# Fitting a nanobody to a methyltransferase dimerisation domain

How does a binder grip a surface that mixes acidic side chains, small nonpolar patches and exposed backbone? Each calls for different chemistry, and burying a polar group without a partner carries a cost. The target here is a plant O-methyltransferase dimerisation domain-containing protein from Actinomycetes, and the binder is a 124-residue nanobody.

Target sequence: MSTATQTMEQHEIIWTLTNHVVVSRSVHVVAEFGVADHIDDEVVSVKQLASACAANPDALDRVLHLLAAHGIFERHADGYRHTEASRLLCTEHPRSMVPSPA

Starting nanobody: QVQLVESVGGLVQPGDSLRLSCAASGPERRVKYMAWFRQVPGKEREFVSHINMRGRAQYADSVEGRFTISRDSAKRTVYLQMNTLAPEDTAAYYCAAIRKLDGDLEEPEGYDSWGQGTLVTVSS

Backbone model:
């Protein structure tokens, strides 16, 4: 019976679930704000993205930094650019994972 | 090539409301950014509001809380609802659009398409 072993690792299970919730919320924020739509094939600064999305630039940078650690956007010194995963968050992508705007 | 056509403005009294619209036409299915600017004669065009494809909007401090920008991407139209109008709001209002982020969105130089403008006069 491995219940005791799993119990001793319960804090790790909770940590993992909490992290997944934060990452999932970050994806939803990016999708709702339309951040991906404002990145073409080049690096775009956080200042420009925040202005384009009416978002706080420090908060947006934290969200994008987290997502980049998971392969959703690529972080650079001067901003962010697309990865294959983040392109799926563009509204007009053929296989977009965000709903069409109203 | 995007063409922008604003609705007719008007002459109103202080405290009144007015709604402007701007329709985009051309081969582009959607315009990523649409904005409103205004210009008092003898002054530079000043930023009023902009909105992205997802409906995220920003406003100039002078109009925040009184003006609301919105869009209907299915009709390719942006609206400006102007409430609690004051004589300071008297200006020519211009619709603007941009296809790619380039420069400061609060500066006129950041936009590559413009309407011909519509006059809003708030009398005293």
């Amino acid at each position: 019976m491995s219940t005791a072993t799993q119990t001793m690792e319960q804090h790790e299970i909770i940590w993992t679930l909490t992290n997944h919730v934060v990452v999932s919320r970050s994806v939803h924020v990016v999708a709702e704000f339309g951040v991906a739509d404002h990145i073409d094939d080049e690096v775009v600064s956080v200042k420009q993205l925040a202005s384009a999305c009416a978002a706080n630039p420090d908060a947006l940078d934290r969200v994008l930094h987290l997502l980049a650690a998971h392969g959703i956007f690529e972080r650079h010194a001067d901003g962010y650019r697309h990865t294959e995963a983040s392109r799926l968050l563009c509204t007009e992508h053929p296989r977009s994972m965000v709903p069409s705007p109203a | 090539q995007v063409q922008l056509v604003e609705s007719v403005g008007g002459l109103v009294q202080p405290g009144d409301s007015l709604r402007l619209s701007c329709a985009a036409s051309g081969p582009e299915r959607r315009v990523k950014y649409m904005a409103w600017f205004r210009q008092v004669p003898g002054k530079e065009r000043e930023f009023v509001s902009h909105i992205n494809m997802r409906g995220r909007a920003q406003y100039a401090d002078s109009v925040e809380g009184r003006f609301t920008i919105s869009r209907d991407s299915a009709k390719r139209t942006v609206y400006l609802q102007m409430n609690t109008l004051a004589p300071e709001d008297t200006a020519a209002y211009y619709c603007a659009a941009i296809r790619k982020l380039d420069g400061d969105l609060e500066e006129p130089e950041g936009y590559d398409s413009w309407g011909q403008g519509t006059l809003v006069t708030v009398s005293s």

All structures and binding effects here come from computation rather than measurement. Numbering is sequential along each chain, not by an antibody scheme. Every substitution is in the binder, and each step is compared with the working design, the best so far.

## CDR2 and the target's helix ends

How does tyrosine in place of Arg54, with serine in place of Leu101, look for binding? Very poor; predicted binding deteriorates sharply. Arg54 hydrogen-bonds to the backbone of target Ala31 and Pro99, while Leu101 rests on target Gln48 and Ala52. The variant has no reliable pose, so its own contacts are unknown.

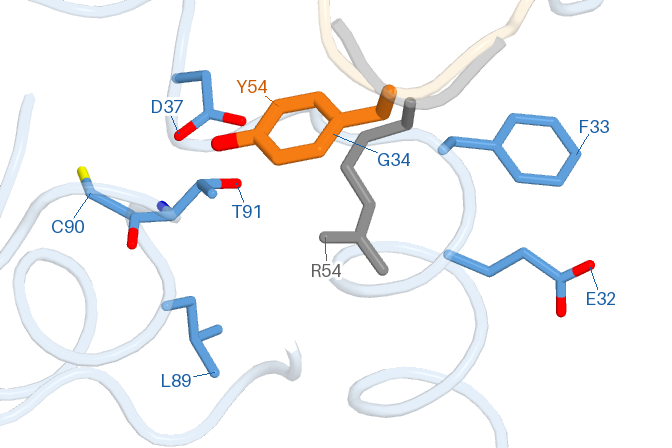
Tyrosine in place of Arg54, overlaid on the earlier pose near target Phe33 and Gly34, with the old side chain gray, the new one orange and the target blue. Dashes in these pictures mark polar contacts in a single prediction; the text follows the consensus of the predictions, so the two can differ.

What do leucine in place of His50, tryptophan in place of Arg56, isoleucine in place of Ala57 and valine in place of Leu105 do to affinity? They reduce it greatly in the prediction, leaving placement uncertain. Arg56 lies against target Phe33 and bonds to the backbone of target Cys53 and Ala54, an arrangement a rigid ring may not reproduce.

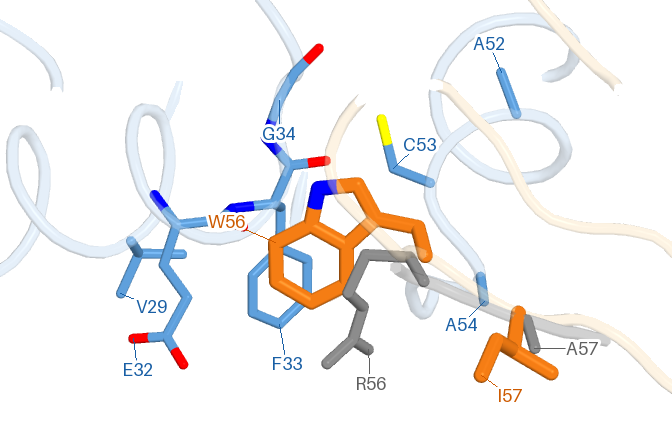
Tryptophan and isoleucine in place of Arg56 and Ala57, overlaid on the earlier pose near target Phe33, Cys53 and Ala54.

Is a variant with phenylalanine in place of both Tyr33 and Leu105, aspartate in place of Arg54 and arginine in place of Lys100 predicted to be an improvement? No, it falls behind, with no dependable pose. Aspartate cannot donate side-chain hydrogen bonds to backbone carbonyls as arginine can, which may contribute.

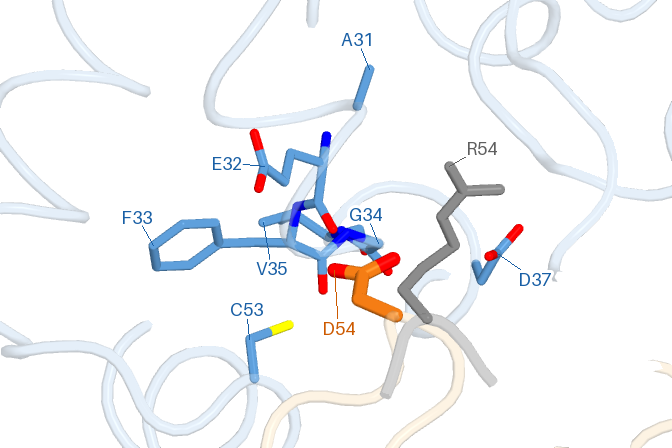
Aspartate in place of Arg54, overlaid on the earlier pose near target Ala31, Glu32 and Asp37.

Does serine in place of Arg54, with histidine in place of Leu105, leave binding better or worse? Far worse, by prediction, and the pose is unresolved. Serine probably lacks arginine's reach, and histidine brings polarity to a nonpolar contact with target Ala52.

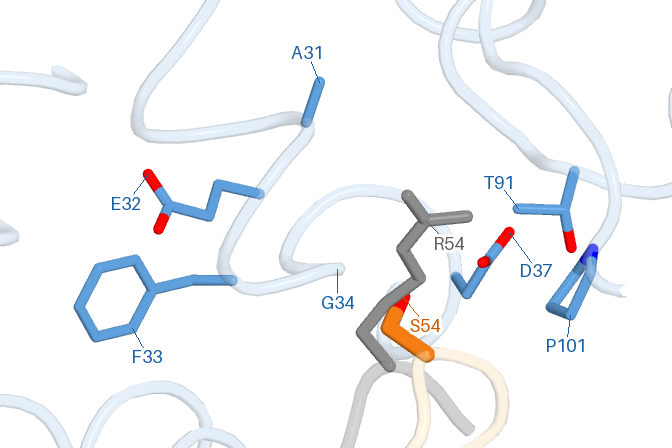
Serine in place of Arg54, near target Ala31, Phe33 and Gly34.

## Around target His38 and Ala52

If only predicted gains count, does a variant with glutamine in place of Arg30, leucine in place of Asn52 and phenylalanine in place of both Tyr33 and Leu105 qualify? It doesn't; computed binding drops steeply, and no clear pose emerges. Asn52 hydrogen-bonds to target His38 and the backbone of target Phe33 and Ala52, a role leucine's side chain cannot fill.

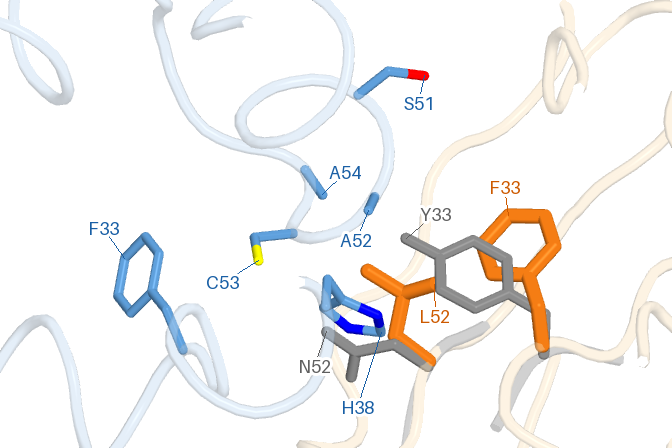
Leucine and phenylalanine in place of Asn52 and Tyr33, overlaid on the earlier pose near target His38 and Ala52.

How do lysine in place of both Tyr33 and Asn52, histidine in place of Arg56 and tryptophan in place of Ala57 look? Very poor; modelled binding falls a long way, without a trustworthy pose. Longer, charged side chains may fit badly where Tyr33 and Asn52 meet target His38 and Ala52.

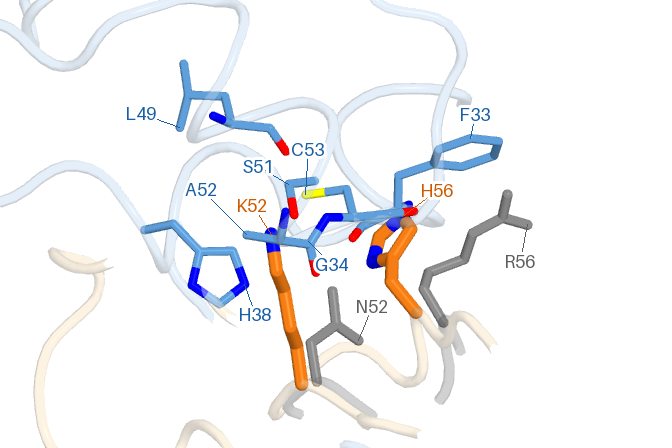
Histidine and lysine in place of Arg56 and Asn52, overlaid on the earlier pose near target Phe33, His38 and Cys53.

What does proline in place of Lys32, with glycine in place of Asn52, do to affinity? It lowers predicted affinity and leaves the pose in doubt. Proline cannot keep Lys32's salt bridge to target Asp40, and glycine has no side chain for hydrogen bonding. Either could matter.

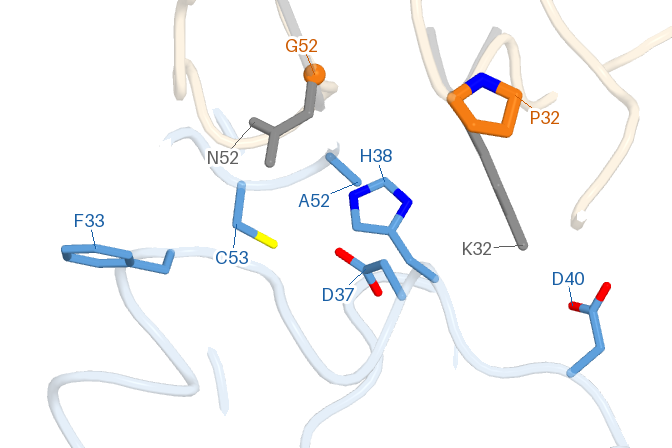
Proline and glycine in place of Lys32 and Asn52, overlaid on the earlier pose near target Asp37, His38 and Asp40.

## CDR3 and target Gln48

Are asparagine in place of Tyr33, valine in place of Leu101, aspartate in place of Gly103 and glycine in place of Leu105 predicted to be an improvement? No, a large setback, with no settled pose. The three bulky residues all touch target Ala52, so shrinking them together may uncover that patch.

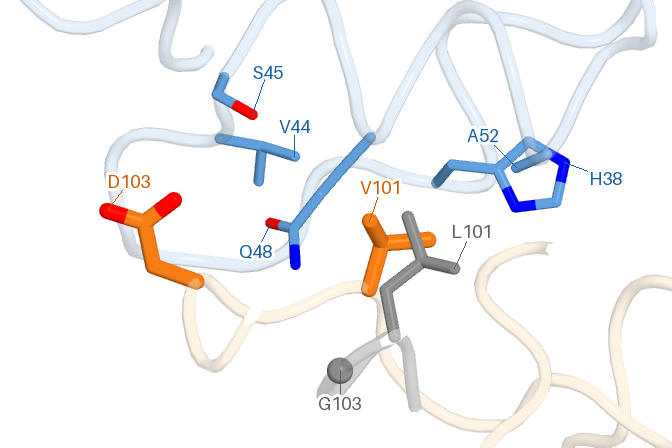
Valine and aspartate in place of Leu101 and Gly103, near target Val44, Gln48 and Ala52.

Do asparagine in place of Gln58, threonine in place of Leu101, arginine in place of Asp102 and alanine in place of Gly110 leave binding better or worse? Better in the prediction, and this becomes the working design. Asn58 trades contact with target Ala54 for hydrogen bonds to target Ser51. Thr101 shifts from target Gln48 and Ala52 to hydrogen-bond with target His38 and Asp40. Arg102 and Ala110 make no lasting contact. The new polar pairings may help, but no substitution is isolated.

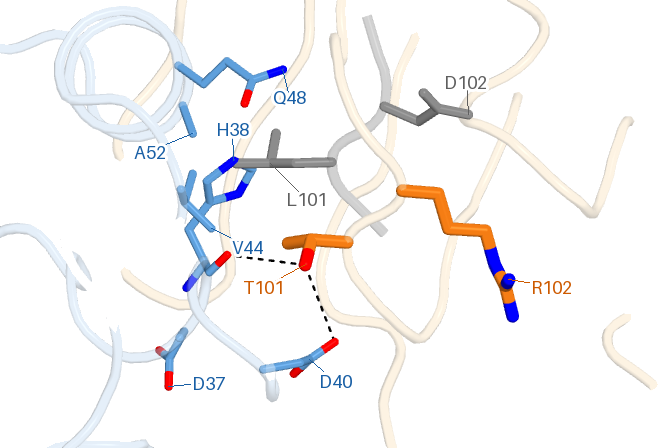
Threonine and arginine in place of Leu101 and Asp102, near target His38, Asp40 and Gln48.

## The CDR1 and CDR2 face

Does leucine in place of both Tyr33 and Met53 qualify as a gain? It does; predicted binding rises substantially, and both are carried forward. Leu33 keeps tyrosine's packing on target His38 and Ala52 but not its hydrogen bond to that histidine, which binder Asn52 now engages again. Leu53 only grazes target Asp37, Thr91 and Glu92, where methionine packed, and binder Ser73 meets target Pro101. The nanobody may sit better, though these contacts hardly explain so large a gain.

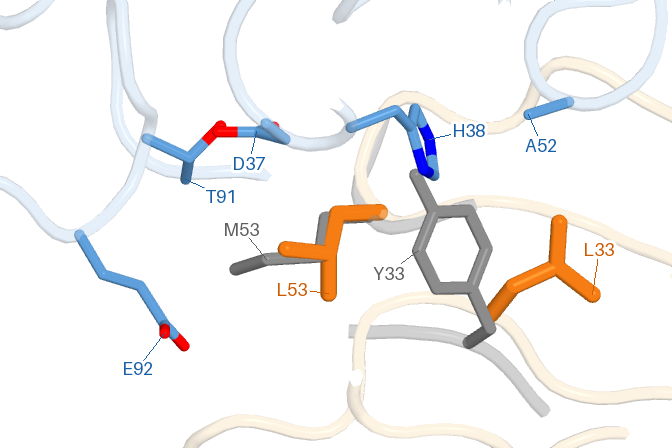
Leucine in place of Met53 and Tyr33, near target His38, Ala52, Thr91 and Glu92.

How does tryptophan in place of Asn52, with methionine in place of Asn58, look? Very poor; predicted binding declines sharply and no pose is convincing. Both small amides hydrogen-bond to target backbone, Asn58 at target Ser51, and bulkier, less polar groups probably cannot stand in.

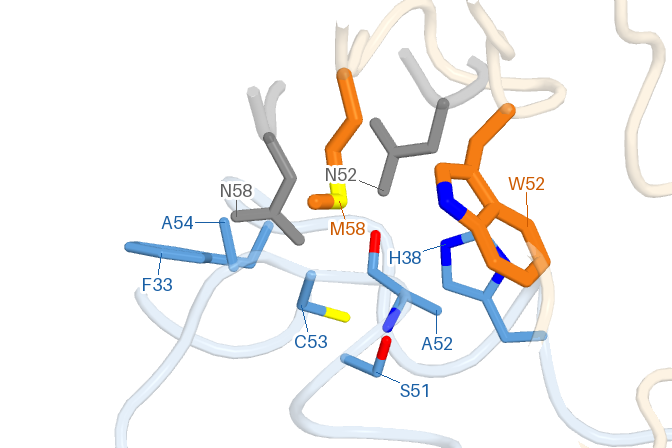
Tryptophan and methionine in place of Asn52 and Asn58, near target His38, Ser51 and Ala52.

What does lysine in place of Arg56, with threonine in place of Gly103, do to affinity? It reduces predicted affinity. Lys56 gains a salt bridge to target Glu32 but gives up arginine's bonds to the backbone of target Cys53 and Ala54. Thr103 loses glycine's backbone bond to target Gln48, and binder Asn52 releases target His38.

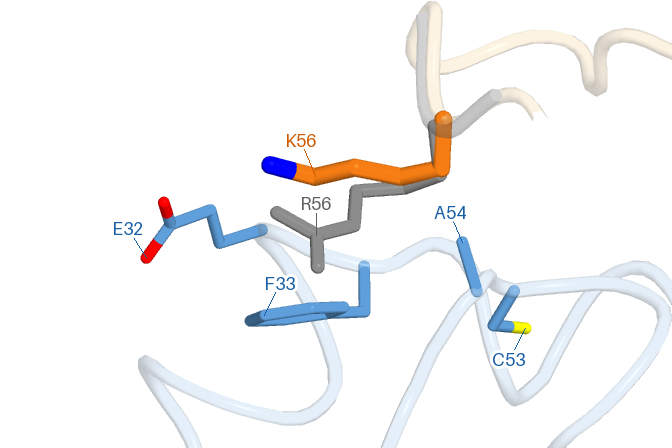
Lysine in place of Arg56, near target Glu32, Phe33, Cys53 and Ala54.

Is arginine in place of Leu53, again with lysine in place of Arg56, predicted to be an improvement? No, it loses ground. Arg53 pairs with target Glu92 and Lys56 with target Glu32, but the same bonds from binder positions 52 and 56 disappear. Exposed salt bridges, which compete with water, seem a poor exchange for them.

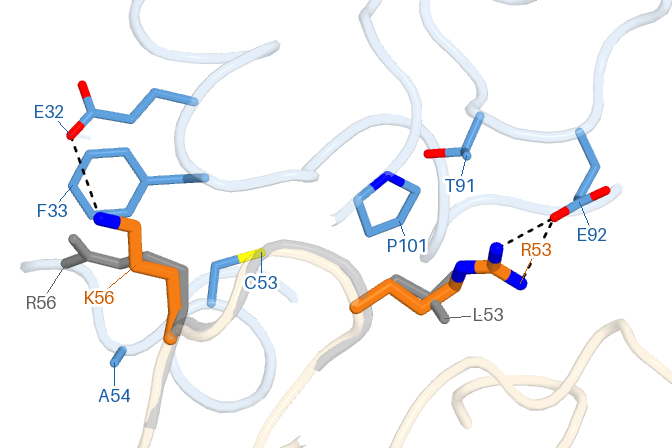
Lysine and arginine in place of Arg56 and Leu53, near target Glu32, Cys53 and Glu92.

Does alanine in place of Leu33, with leucine in place of Arg102, leave binding better or worse? Worse, as modelled. Ala33 loses target Ala52 and scarcely reaches target His38, while position 102 brushes target Gln48 either way. Binder Asn52 and Ser73 lose hydrogen bonds too, so the cause may be indirect.

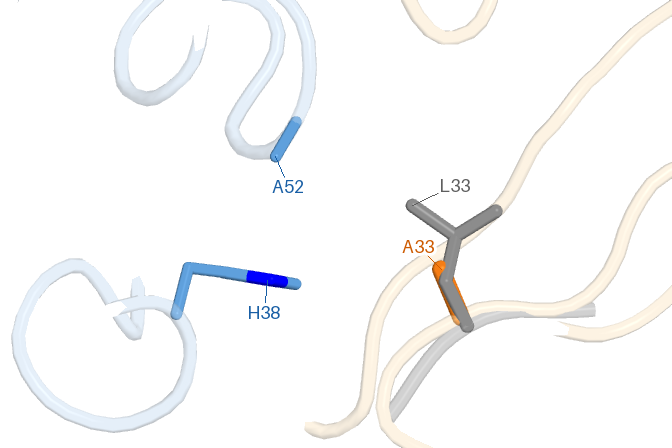
Alanine in place of Leu33, near target His38 and Ala52.

Does histidine in place of Arg54, with valine in place of Asn58, qualify as a gain? It doesn't; predicted binding goes down. His54 still meets target Phe33, Gly34 and Thr91 but misses the backbone of target Pro99. Val58 keeps target Ala54 but drops the bond to target Ser51. Retained packing apparently does not make up for these losses.

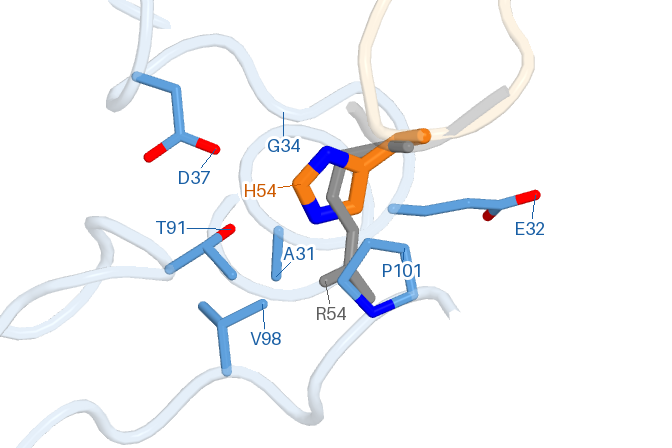
Histidine in place of Arg54, near target Gly34, Thr91 and Pro101.

## Across the binding loops

How do glutamine in place of His50, valine in place of Arg56, tyrosine in place of Thr101 and serine in place of Gly103 look? Very poor; computed binding weakens greatly, and the nanobody cannot be placed reliably. Valine cannot supply Arg56's side-chain hydrogen bonds, and tyrosine may crowd target His38 where threonine fits.

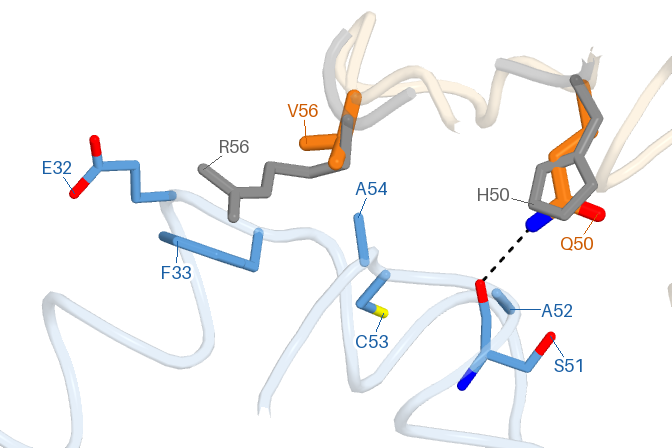
Valine and glutamine in place of Arg56 and His50, near target Phe33, Ser51 and Cys53.

What does isoleucine in place of Val31, with leucine in place of Thr101, do to affinity? It leaves predicted affinity about the same, so the working design stays. Position 31 has no stable contact either way. Leu101 exchanges a hydrogen bond to target His38 for broader packing that adds target Gln48, Leu49 and Ala52, seemingly an even trade.

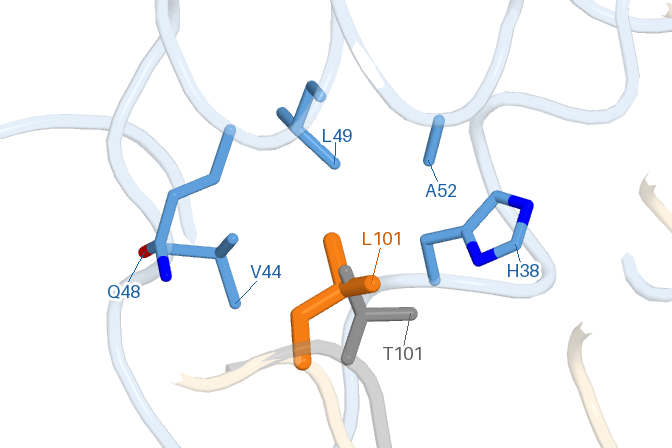
Leucine in place of Thr101, near target His38, Gln48, Leu49 and Ala52.

Is tyrosine in place of Arg30, with alanine in place of Ile98, predicted to be an improvement? Yes, and both join the working design. Arg30's salt bridge to target Glu92 gives way to a ring lying against target Thr91, Glu92 and Pro101. Binder Arg54 adds target Val98, while binder Leu33 loses its packing. The ring plausibly helps, but Ala98, which like isoleucine makes no regular contact, could act by reshaping CDR3.

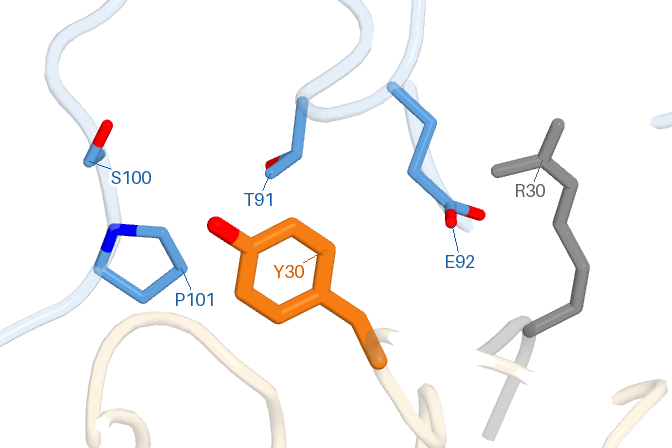
Tyrosine in place of Arg30, near target Thr91, Glu92 and Pro101, with the old binder overlaid on the new pose.

Does glutamate in place of Arg54, with glutamine in place of Arg56, leave binding better or worse? Far worse in the prediction, with no credible pose. Both arginines lie on target Phe33 and bond to target backbone. Their replacements are shorter, and glutamate may also be repelled by target Glu32.

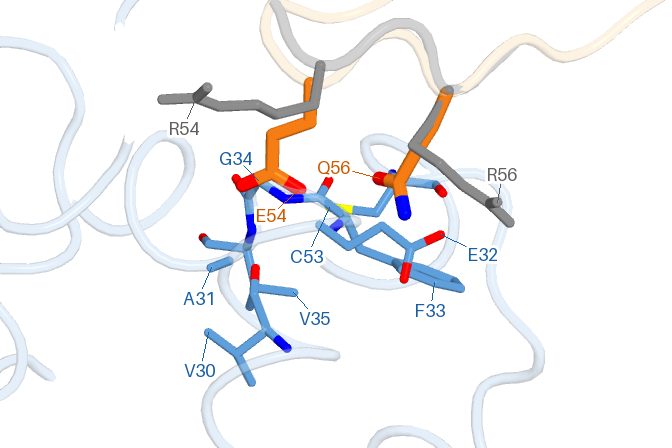
Glutamate and glutamine in place of Arg54 and Arg56, overlaid on the earlier pose near target Glu32, Phe33 and Cys53.

## The whole interface

The best design carries Tyr30, Leu33, Leu53, Asn58, Ala98, Thr101, Arg102 and Ala110. It is predicted to bind far better than the start, and its modelled interface is well defined.

Final nanobody: QVQLVESVGGLVQPGDSLRLSCAASGPERYVKLMAWFRQVPGKEREFVSHINLRGRANYADSVEGRFTISRDSAKRTVYLQMNTLAPEDTAAYYCAAARKTRGDLEEPEAYDSWGQGTLVTVSS

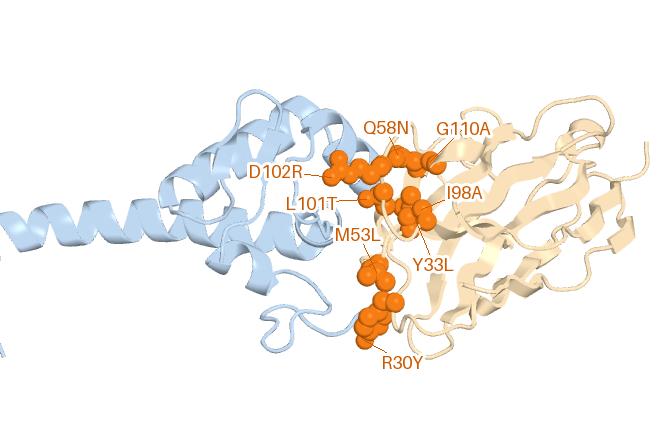
The final complex, with the target pale blue, the binder pale orange and side chains that differ from the start as orange spheres.

What does this target want? The predictions favor a CDR2 that hydrogen-bonds to exposed target backbone: asparagine at binder positions 52 and 58, and long arginines at 54 and 56 that also lie on target Phe33. Every variant replacing Asn52 or either arginine fares worse, though each carries other substitutions too.

Around that core, the predictions favor tyrosine at binder position 30 against target Thr91 and Pro101, leucine at 33 and 53, leucine at 105 over target Ala52, and glycine at 103 beside target Gln48. Binder position 101 accepts threonine or leucine. In the final model, binder Lys32 meets target Asp37, binder Arg102 pairs with target Asp40 and Glu42, and framework Ser73 bonds to target Ala102.

The predictions weigh against acidic or short side chains at binder position 54, bulk at 52, and giving up backbone hydrogen bonds for salt bridges, however acidic the surface looks.